The target was a DUF2237 domain-containing protein from Pseudomonadota, and the binder was a minibinder of 63 residues. Every structure and every outcome described here was computed; none was measured in an assay.

Target sequence: MCYEKNALNVLETKLQPCSINPLTGFYRDGYCKTFNNDVGQHIICSEMNQAFLDFSKTRGNDLITAVPEYNFRGLTPGDRWCLCADRWIEAFNNNIAPTVVLESTNIKMLEKIDFNTLKKFGIEFQNLN

Starting binder sequence: VTKELIELFKFFMREGQPDALIQIIAGEVHKLGLSEEEEEKEYTKKLKKLKKKIEERKKKKNQ

Backbone model:
């Protein structure tokens, strides 16, 4: 029962790592897992672009500026990050939501947004052949 | 999840703090190997310190 928590992505397959470099995840293991203390639910693996990073900074979530005392180098376009679910939803409501790595996005994200809507942002379904 | 932790997160969403620092702090606390209850208390304590730093930074900016 406890080992099943954080087992599945939104495609109902095994949750894949989001990013090790930059290191992300609530418990810093590269996976978008969530736990009772994770009030913000850092469960959606988002691929950064400049427009989102700029928007997020204006909304008070500065992911660009390095914070050396926490070994955070800042994010740049192309970096992947386990984003707080409500921050992604905020961006979605403002038509600036970043691309999502569905295989690395925790199935719990479907509690906040339906799959058919989320699927449209999935790198897996954007036909990037 | 405590009411205090929820209010701290509402503060961060409203007053602006990078989620990156919240994740990093969570990881530092998790590595301590505490019980779930003690981990939540320690995490809350560190988030309160972060809140104070944000409040101090905003005061200096307004000067």
């Amino acid at each position: 029962m406890c080992y099943e928590k954080n087992a599945l992505n939104v495609l109902e397959t095994k949750l894949q790592p989001c990013s090790i470099n930059p290191l992300t995840g609530f418990y810093r293991d590269g996976y978008c897992k969530t736990f009772n203390n994770d009030v913000g639910q850092h469960i959606i693996c988002s691929e950064m672009n400049q427009a989102f990073l700029d928007f997020s900074k204006t909304r008070g979530n500065d992911l660009i500026t390095a914070v050396p005392e926490y070994n955070f180098r800042g994010l740049t376009p192309g970096d992947r990050w386990c984003l707080c679910a409500d921050r992604w939803i905020e961006a979605f409501n403002n038509n600036i939501a970043p691309t999502v790595v569905l295989e690395s996005t925790n199935i719990k994200m479907l509690e906040k947004i339906d799959f058919n809507t989320l699927k449209k942002f999935g790198i897996e379904f954007q036909n990037l052949n | 999840v405590t009411k205090e932790l929820i209010e701290l997160f509402k503060f961060f969403m409203r007053e602006g703090q990078p989620d990156a620092l919240i994740q990093i702090i969570a990881g530092e606390v998790h590595k301590l190997g505490l019980s779930e209850e003690e981990e939540e208390k320690e995490y809350t304590k560190k988030l309160k310190k972060l809140k104070k730093k944000i409040e101090e930074r905003k005061k200096k900016k307004n000067q």

The modelled site was built largely from target loops: Thr24 to Arg28, Asn36 to His42, and Gly60 to Asp62. Tyr70 and Phe72 lay beside them, strand residues Trp81, Cys82 and Cys84 ran through the site, and helix residues Asp86 and Arg87 closed one edge.

The binder met this surface with three helices. On helix 1, Leu5 and Phe9 packed around target Val39, and Met13 sat against Asp86 and Arg87. Helix 2 supplied the most contacts. Its Gln23 hydrogen-bonded to the side chains of target Thr24 and Arg28 and to the backbone of Gly25 and Cys82, while Asp19 reached Asn61 and Ile24 packed on Tyr70 and Phe72. On helix 3, Tyr43 packed on Phe26 and Asn37.

### Design 1: L5N, Q23N, I24M

Together, L5N, Q23N and I24M were predicted to leave the binder's hold on the target looser than that of the parent sequence, which was kept. Leu5 had packed on target Asn37 and Val39, Gln23 had held its hydrogen-bond network, and Ile24 had covered Tyr70 and Phe72. The model could not place the mutant with confidence, so no new contacts can be described. One plausible factor is that asparagine, shorter than glutamine, could not maintain the network at position 23.

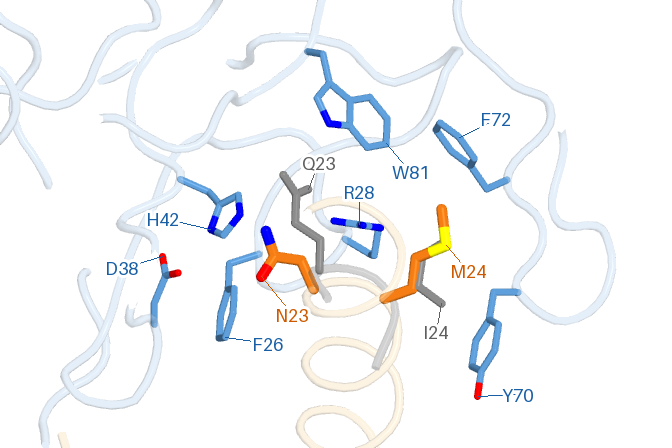
Close-up of Q23N and I24M, with the old side chains in gray, the new ones in orange and target residues including Phe26, His42, Tyr70, Phe72 and Trp81 in blue. Here and below, any dashes link polar atoms that lie close in one sampled model; only those that persist from model to model count as bonds in the text.

### Design 2: I25F, A26R

On the target, I25F with A26R was modelled as a probable impairment, and the parent sequence stayed in place. Both residues lie on helix 2, where Ile25 had packed on target Tyr70 and Ala26 on Phe26. The predicted pose was too uncertain to show what replaced those contacts. Both new side chains are much larger than the old ones, which may have been hard to fit against the target's aromatic residues.

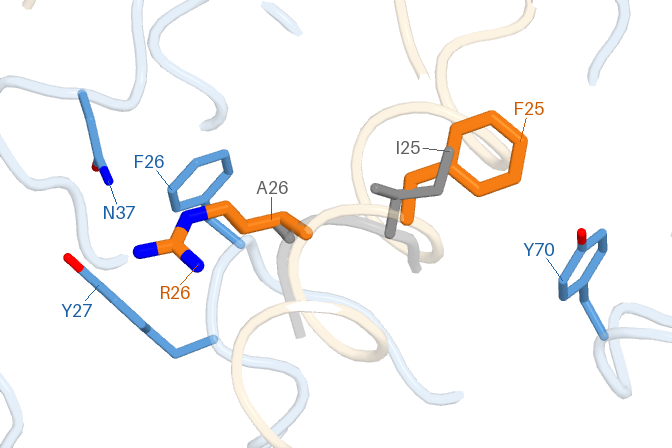
Close-up of I25F and A26R near target residues Phe26, Tyr27, Asn37 and Tyr70.

### Design 3: G16L, L21W, K53I

When placed in the parent sequence, G16L, L21W and K53I were predicted to shift binding to the target unfavorably, and none was kept. Leu21 had packed on target Val67 and Tyr70. Gly16 and Lys53 had made only marginal contact, with Gly60 and Tyr70 respectively. No reliable pose emerged for the mutant. Added bulk at positions 16 and 21 may have disturbed the fit, but the three mutations cannot be separated.

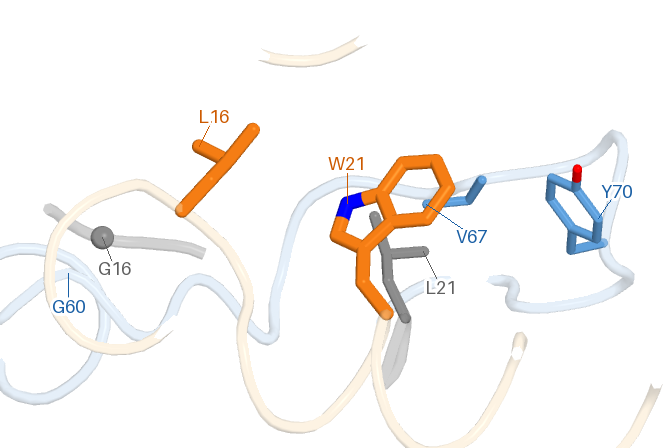
Close-up of G16L and L21W near target residues Gly60, Val67 and Tyr70.

### Design 4: L5Q, I24V, Y43R

Per the model, L5Q, I24V and Y43R together probably lowered affinity for the target, so the parent sequence was unchanged. Leu5 had packed on target Asn37 and Val39, Ile24 on Tyr70 and Phe72, and Tyr43 on Phe26 and Asn37. The mutant's interface was not resolved with confidence. A likely contributor is Y43R, which exchanged an aromatic ring beside Phe26 for a flexible, charged chain.

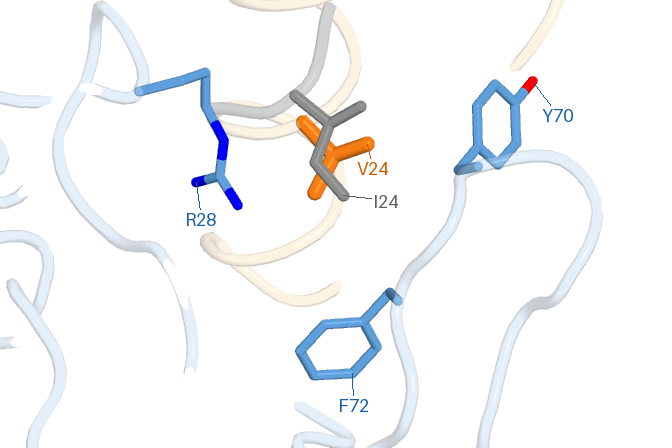
Close-up of I24V near target residues Arg28, Tyr70 and Phe72.

### Design 5: I6E, P18A, I24L

The combination of I6E, P18A and I24L was predicted to leave the binder's hold on the target looser than before, and it was dropped. Ile6 had only grazed target Val39, Pro18 had packed on Asp62, and Ile24 had packed on Tyr70 and Phe72. Again the model gave no dependable pose. I6E placed a negative charge near a hydrophobic valine, which may have been unfavorable.

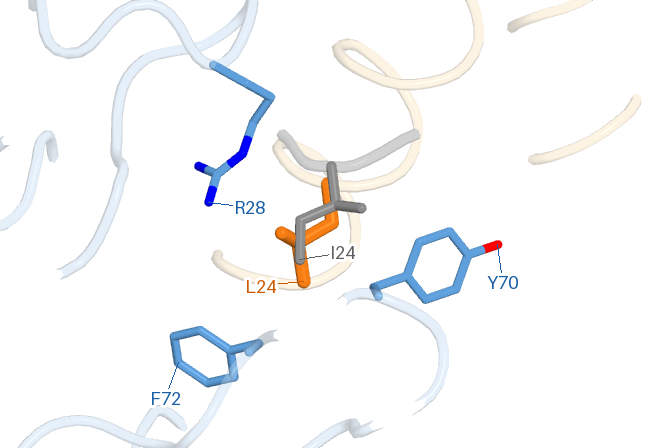
Close-up of I24L near target residues Arg28, Tyr70 and Phe72.

### Design 6: E28K

On the target, E28K alone was modelled as a probable and severe impairment, and the parent sequence was retained. The mutation reversed a charge on helix 2, yet Glu28 had no lasting contact with the target to lose. The mutant had no confidently predicted pose either. The contacts therefore do not explain the size of this effect.

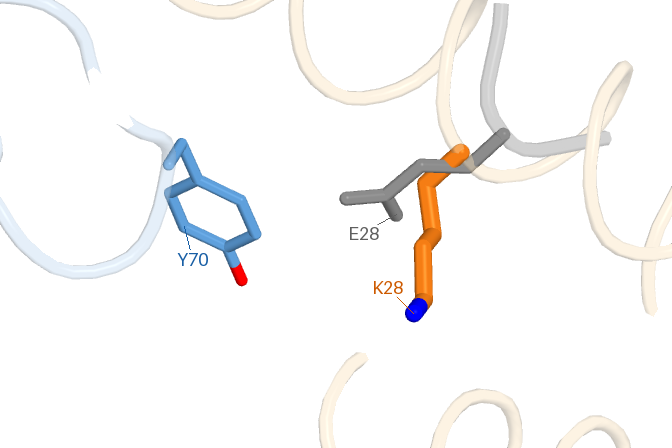
Close-up of E28K, with target residue Tyr70 shown.

### Design 7: D19T, Q23I, I25L

When placed in the parent sequence, D19T, Q23I and I25L were predicted to shift binding to the target unfavorably, and they were not carried forward. Asp19 had packed on target His42, Asn61 and Cys84, with its backbone hydrogen-bonded to Asn61. Gln23 had made its hydrogen bonds, and Ile25 had packed on Tyr70. The new arrangement could not be modelled confidently. Isoleucine's side chain cannot hydrogen-bond, so Q23I probably cost the network at that position.

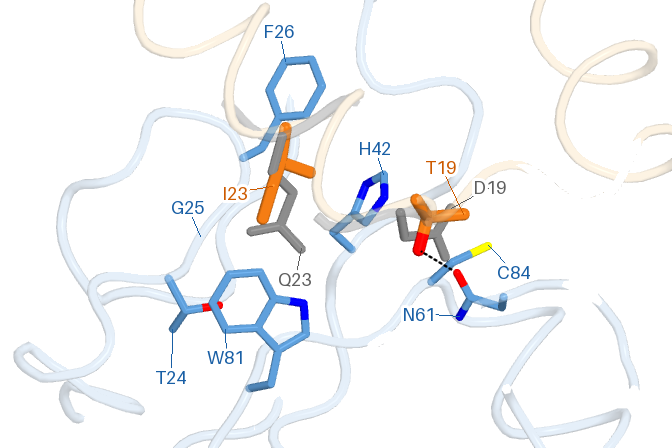
Close-up of D19T and Q23I near target residues Thr24, Gly25, Phe26, His42, Asn61, Trp81 and Cys84.

### Design 8: V1P, L21I, G27S

Per the model, V1P, L21I and G27S together probably boosted affinity for the target, and all three entered the parent sequence. Pro1 packed on target Val39, where Val1 had packed on Asn36. Ile21 kept Val67 but lost Tyr70. Ser27 packed on Tyr27 and Arg28, and its side chain hydrogen-bonded to the backbone of Tyr27, where glycine had made only slight contact. Nearby, Asp19 gained a side-chain hydrogen bond to Asn61, while Gln23 lost its bond to Arg28. The new serine contacts may have helped, although no design tested G27S alone.

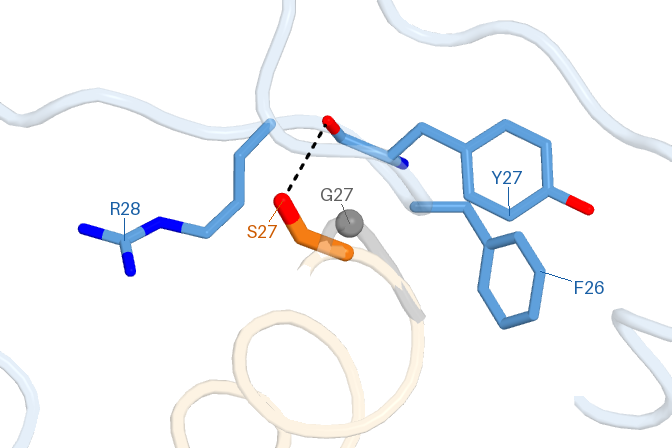
Close-up of G27S near target residues Phe26, Tyr27 and Arg28.

### Design 9: Q23E

The single mutation Q23E was predicted to leave the binder's hold on the target much looser than that of the parent sequence, which was kept. Gln23 had hydrogen-bonded to target Thr24 and to the backbone of Gly25 and Cys82. Glu23 lost all three bonds, along with packing on Gly25 and Trp81. It gained a salt bridge with Arg28 and a hydrogen bond to His42. The new charged contact apparently did not repay the lost network.

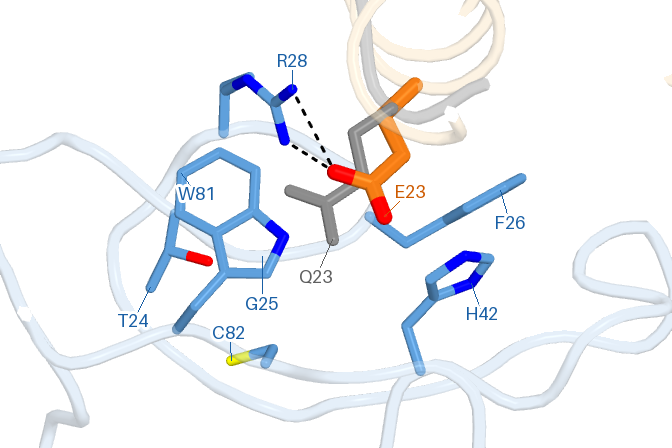
Close-up of Q23E near target residues Thr24, Gly25, Phe26, Arg28, His42, Trp81 and Cys82.

### Design 10: D19L, S27R

On the target, D19L with S27R was modelled as a probable and severe impairment, and both were discarded. In the parent sequence, the side chain of Asp19 hydrogen-bonded to target Asn61 and to the backbone of Cys84, while Ser27 bonded to the backbone of Tyr27. The mutant's pose was not predicted with confidence. Leucine cannot make side-chain hydrogen bonds, a likely part of the loss.

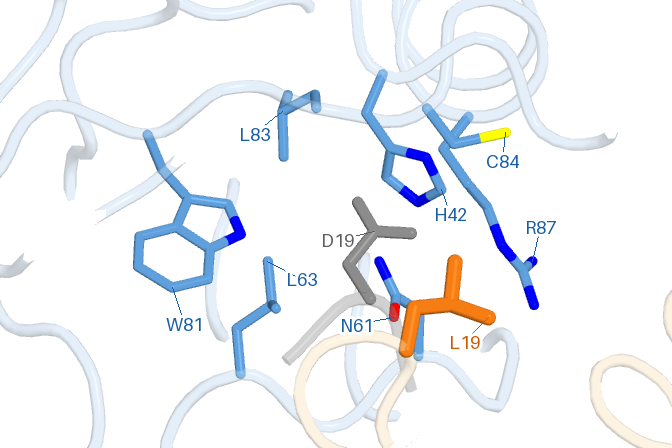
Close-up of D19L near target residues His42, Asn61, Leu63, Trp81, Leu83, Cys84 and Arg87.

### Design 11: M13R

When placed in the parent sequence, M13R was predicted to shift binding to the target favorably, and it was carried forward. Met13 had packed on target Asp86 and Arg87. Arg13 formed a salt bridge with Asp86 and still packed on Arg87, despite the like charges. Binder Asp19 also gained a salt bridge with Arg87, while Phe9 lost its packing on Cys84 and Gln17 its backbone bond to Gly60. The attraction between Arg13 and Asp86 probably outweighed these losses.

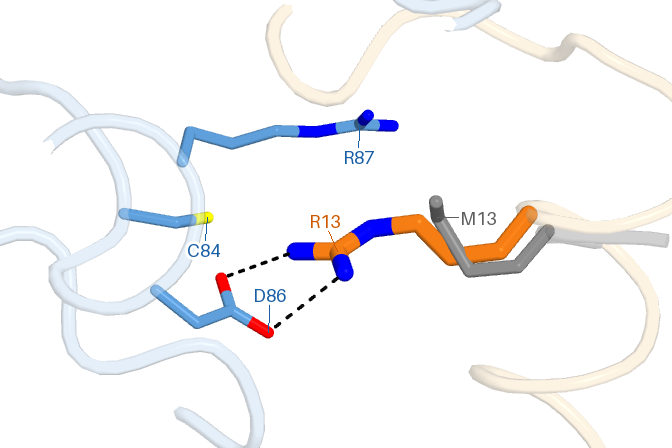
Close-up of M13R, with the old binder laid onto the new pose, near target residues Cys84, Asp86 and Arg87.

### Design 12: F9H, E40M, I54V

Per the model, F9H, E40M and I54V together probably lowered affinity for the target, and the parent sequence stood. His9 kept its packing on target Val39 but lost Gly40. Met40 packed on Asn36 as well as Asn37, and position 54 had no steady contact before or after. Elsewhere, Pro1 lost Val39 and Ala20 lost Trp81. Histidine is smaller and more polar than phenylalanine, which may have weakened the hydrophobic packing.

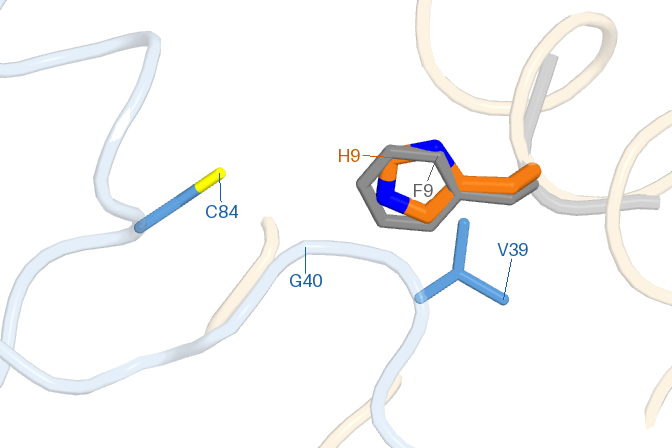
Close-up of F9H near target residues Val39, Gly40 and Cys84.

### Design 13: P1I, G16A, Y43E

The trio P1I, G16A and Y43E was predicted to leave the binder's hold on the target far looser than before, and it was rejected. Pro1 had packed on target Val39 and Tyr43 on Phe26 and Asn37, while Gly16 had hardly met Gly60. The model offered no trustworthy pose. Replacing an aromatic ring with a negative charge beside Phe26 is a plausible contributor.

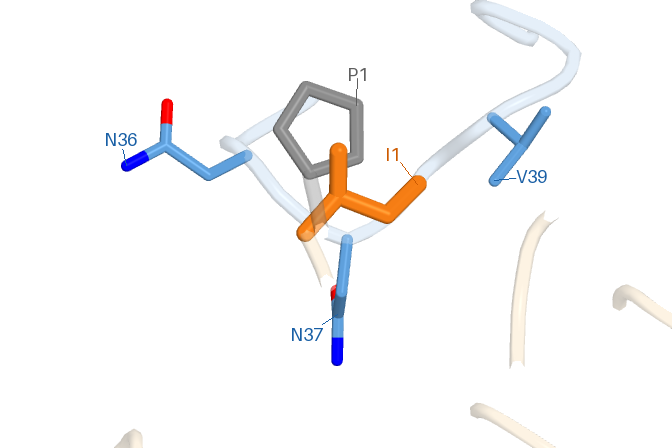
Close-up of P1I near target residues Asn36, Asn37 and Val39.

### Design 14: D19L, I25V, E40A

On the target, D19L, I25V and E40A were modelled as a probable and severe impairment, leaving the parent sequence unchanged. Asp19 now had a salt bridge with target Arg87 as well as its backbone hydrogen bond to Asn61. Ile25 packed on Tyr70 and Glu40 on Asn37. The mutant's contacts could not be assigned with confidence. Uncharged leucine could not preserve the salt bridge, which probably contributed.

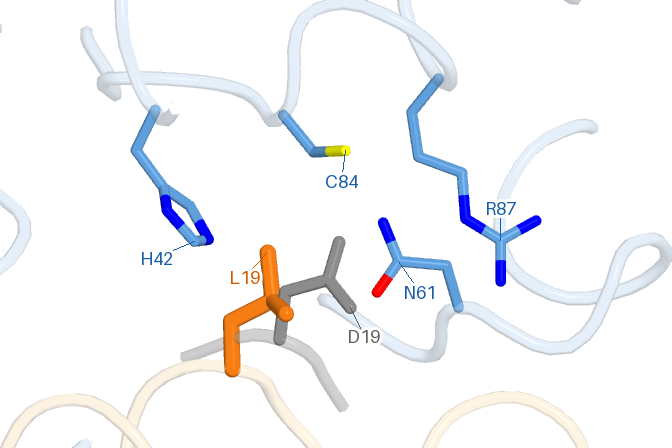
Close-up of D19L near target residues His42, Asn61, Cys84 and Arg87.

### Design 15: I22F, Y43F

When placed in the parent sequence, I22F and Y43F were predicted to shift binding to the target favorably, and both were kept. Phe43 packed on target Phe26 and Asn37 just as Tyr43 had, and Phe22 made slight contact with Phe26 and His42. Gln23 gained hydrogen bonds to Thr24 and the backbone of Gly25, though Ser27 lost its bond to the Tyr27 backbone. The unchanged packing suggests that the ring at position 43 mattered more than its hydroxyl, but the gain cannot be assigned to either mutation.

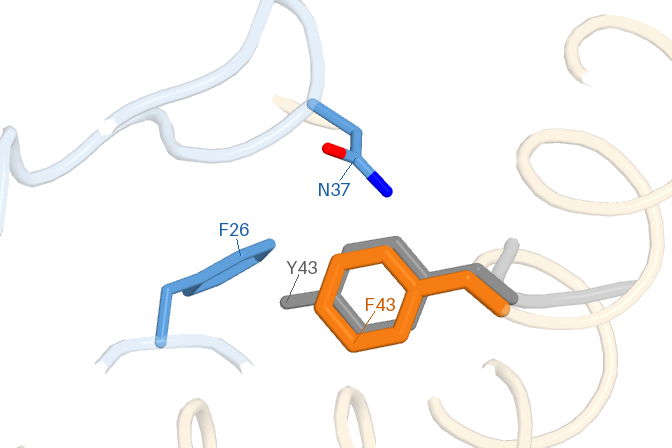
Close-up of Y43F near target residues Phe26 and Asn37.

### Design 16: Q23M, F43M

Per the model, Q23M with F43M probably lowered affinity for the target by a large margin, and neither was kept. Met23 still packed on target Gly25, Phe26, His42 and Trp81, but every hydrogen bond from Gln23 was gone. Met43 kept Asn37 and lost Phe26. Methionine could fill much of the space at position 23 but could not replace the hydrogen bonds, a likely part of the decline.

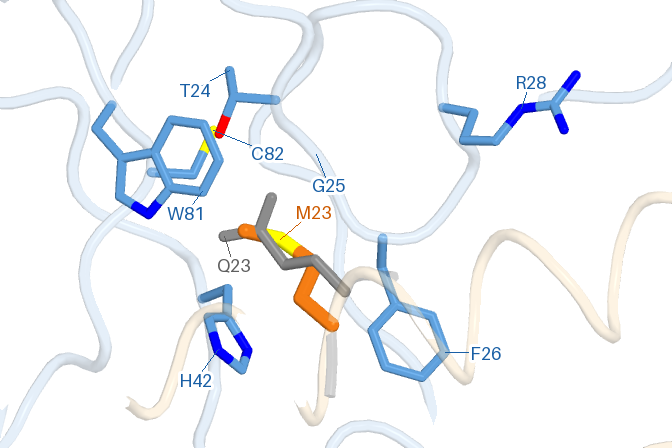
Close-up of Q23M near target residues Thr24, Gly25, Phe26, Arg28, His42, Trp81 and Cys82.

### Design 17: Q23A, S27N, E36K

The set Q23A, S27N and E36K was predicted to leave the binder's hold on the target far looser than that of the parent sequence, which remained in place. Ala23 touched only target Phe26, losing the hydrogen bonds and most of the packing. Asn27 kept Arg28 but lost Tyr27, and Lys36 lost a marginal contact with Asn36. Alanine's small, nonpolar side chain probably accounts for the emptied contacts at position 23.

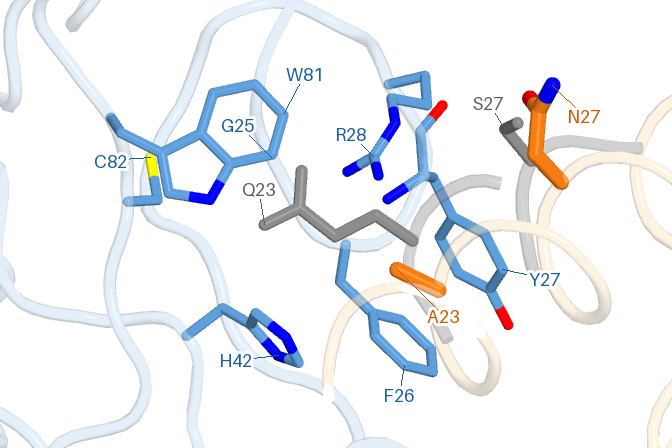
Close-up of Q23A and S27N near target residues Gly25, Phe26, Tyr27, Arg28, His42, Trp81 and Cys82.

### Overall result

The best design was the parent sequence left by design 15. It carried V1P, M13R, L21I, I22F, G27S and Y43F, and was predicted to bind far better than the starting binder, through a confidently modelled interface.

Final binder sequence: PTKELIELFKFFRREGQPDAIFQIIASEVHKLGLSEEEEEKEFTKKLKKLKKKIEERKKKKNQ

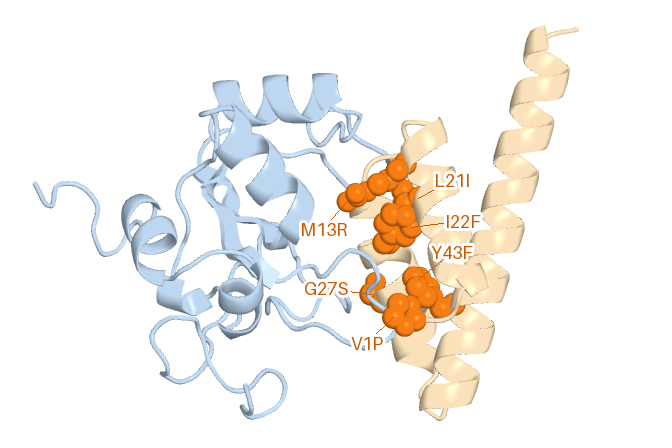
The whole final complex, with the target in pale blue, the binder in pale orange and the side chains that differ from the start as orange spheres.

### What this target wants from a binder

The predictions favored glutamine at position 23 most clearly. It combined hydrogen bonds to target Thr24, Gly25 and Cys82 with packing on Trp81 and its neighbors. Glutamate failed there on its own in the model, and asparagine, isoleucine, methionine and alanine all appeared in weaker combinations. Neither added charge nor packing alone seemed sufficient.

The edge formed by Asp86 and Arg87 appeared to want complementary charges. Arginine at position 13, tested alone, was favored opposite Asp86. Aspartate at position 19 suited Asn61 and Arg87, and combinations replacing it with threonine or leucine were predicted to be worse.

Around Val39, the predictions favored keeping hydrophobic residues at positions 5 and 9. Near Phe26, an aromatic residue at 43 looked best, with arginine, glutamate and methionine all found in losing combinations. Isoleucine at 24 suited Tyr70 and Phe72 better than any combination containing methionine, valine or leucine. Small residues appeared to fit at 26 and 27, close to Phe26, Tyr27 and Arg28. These lessons are more tentative, because the mutations were tested together.

Finally, the predictions advise against lysine at position 28, even though the contacts give no reason.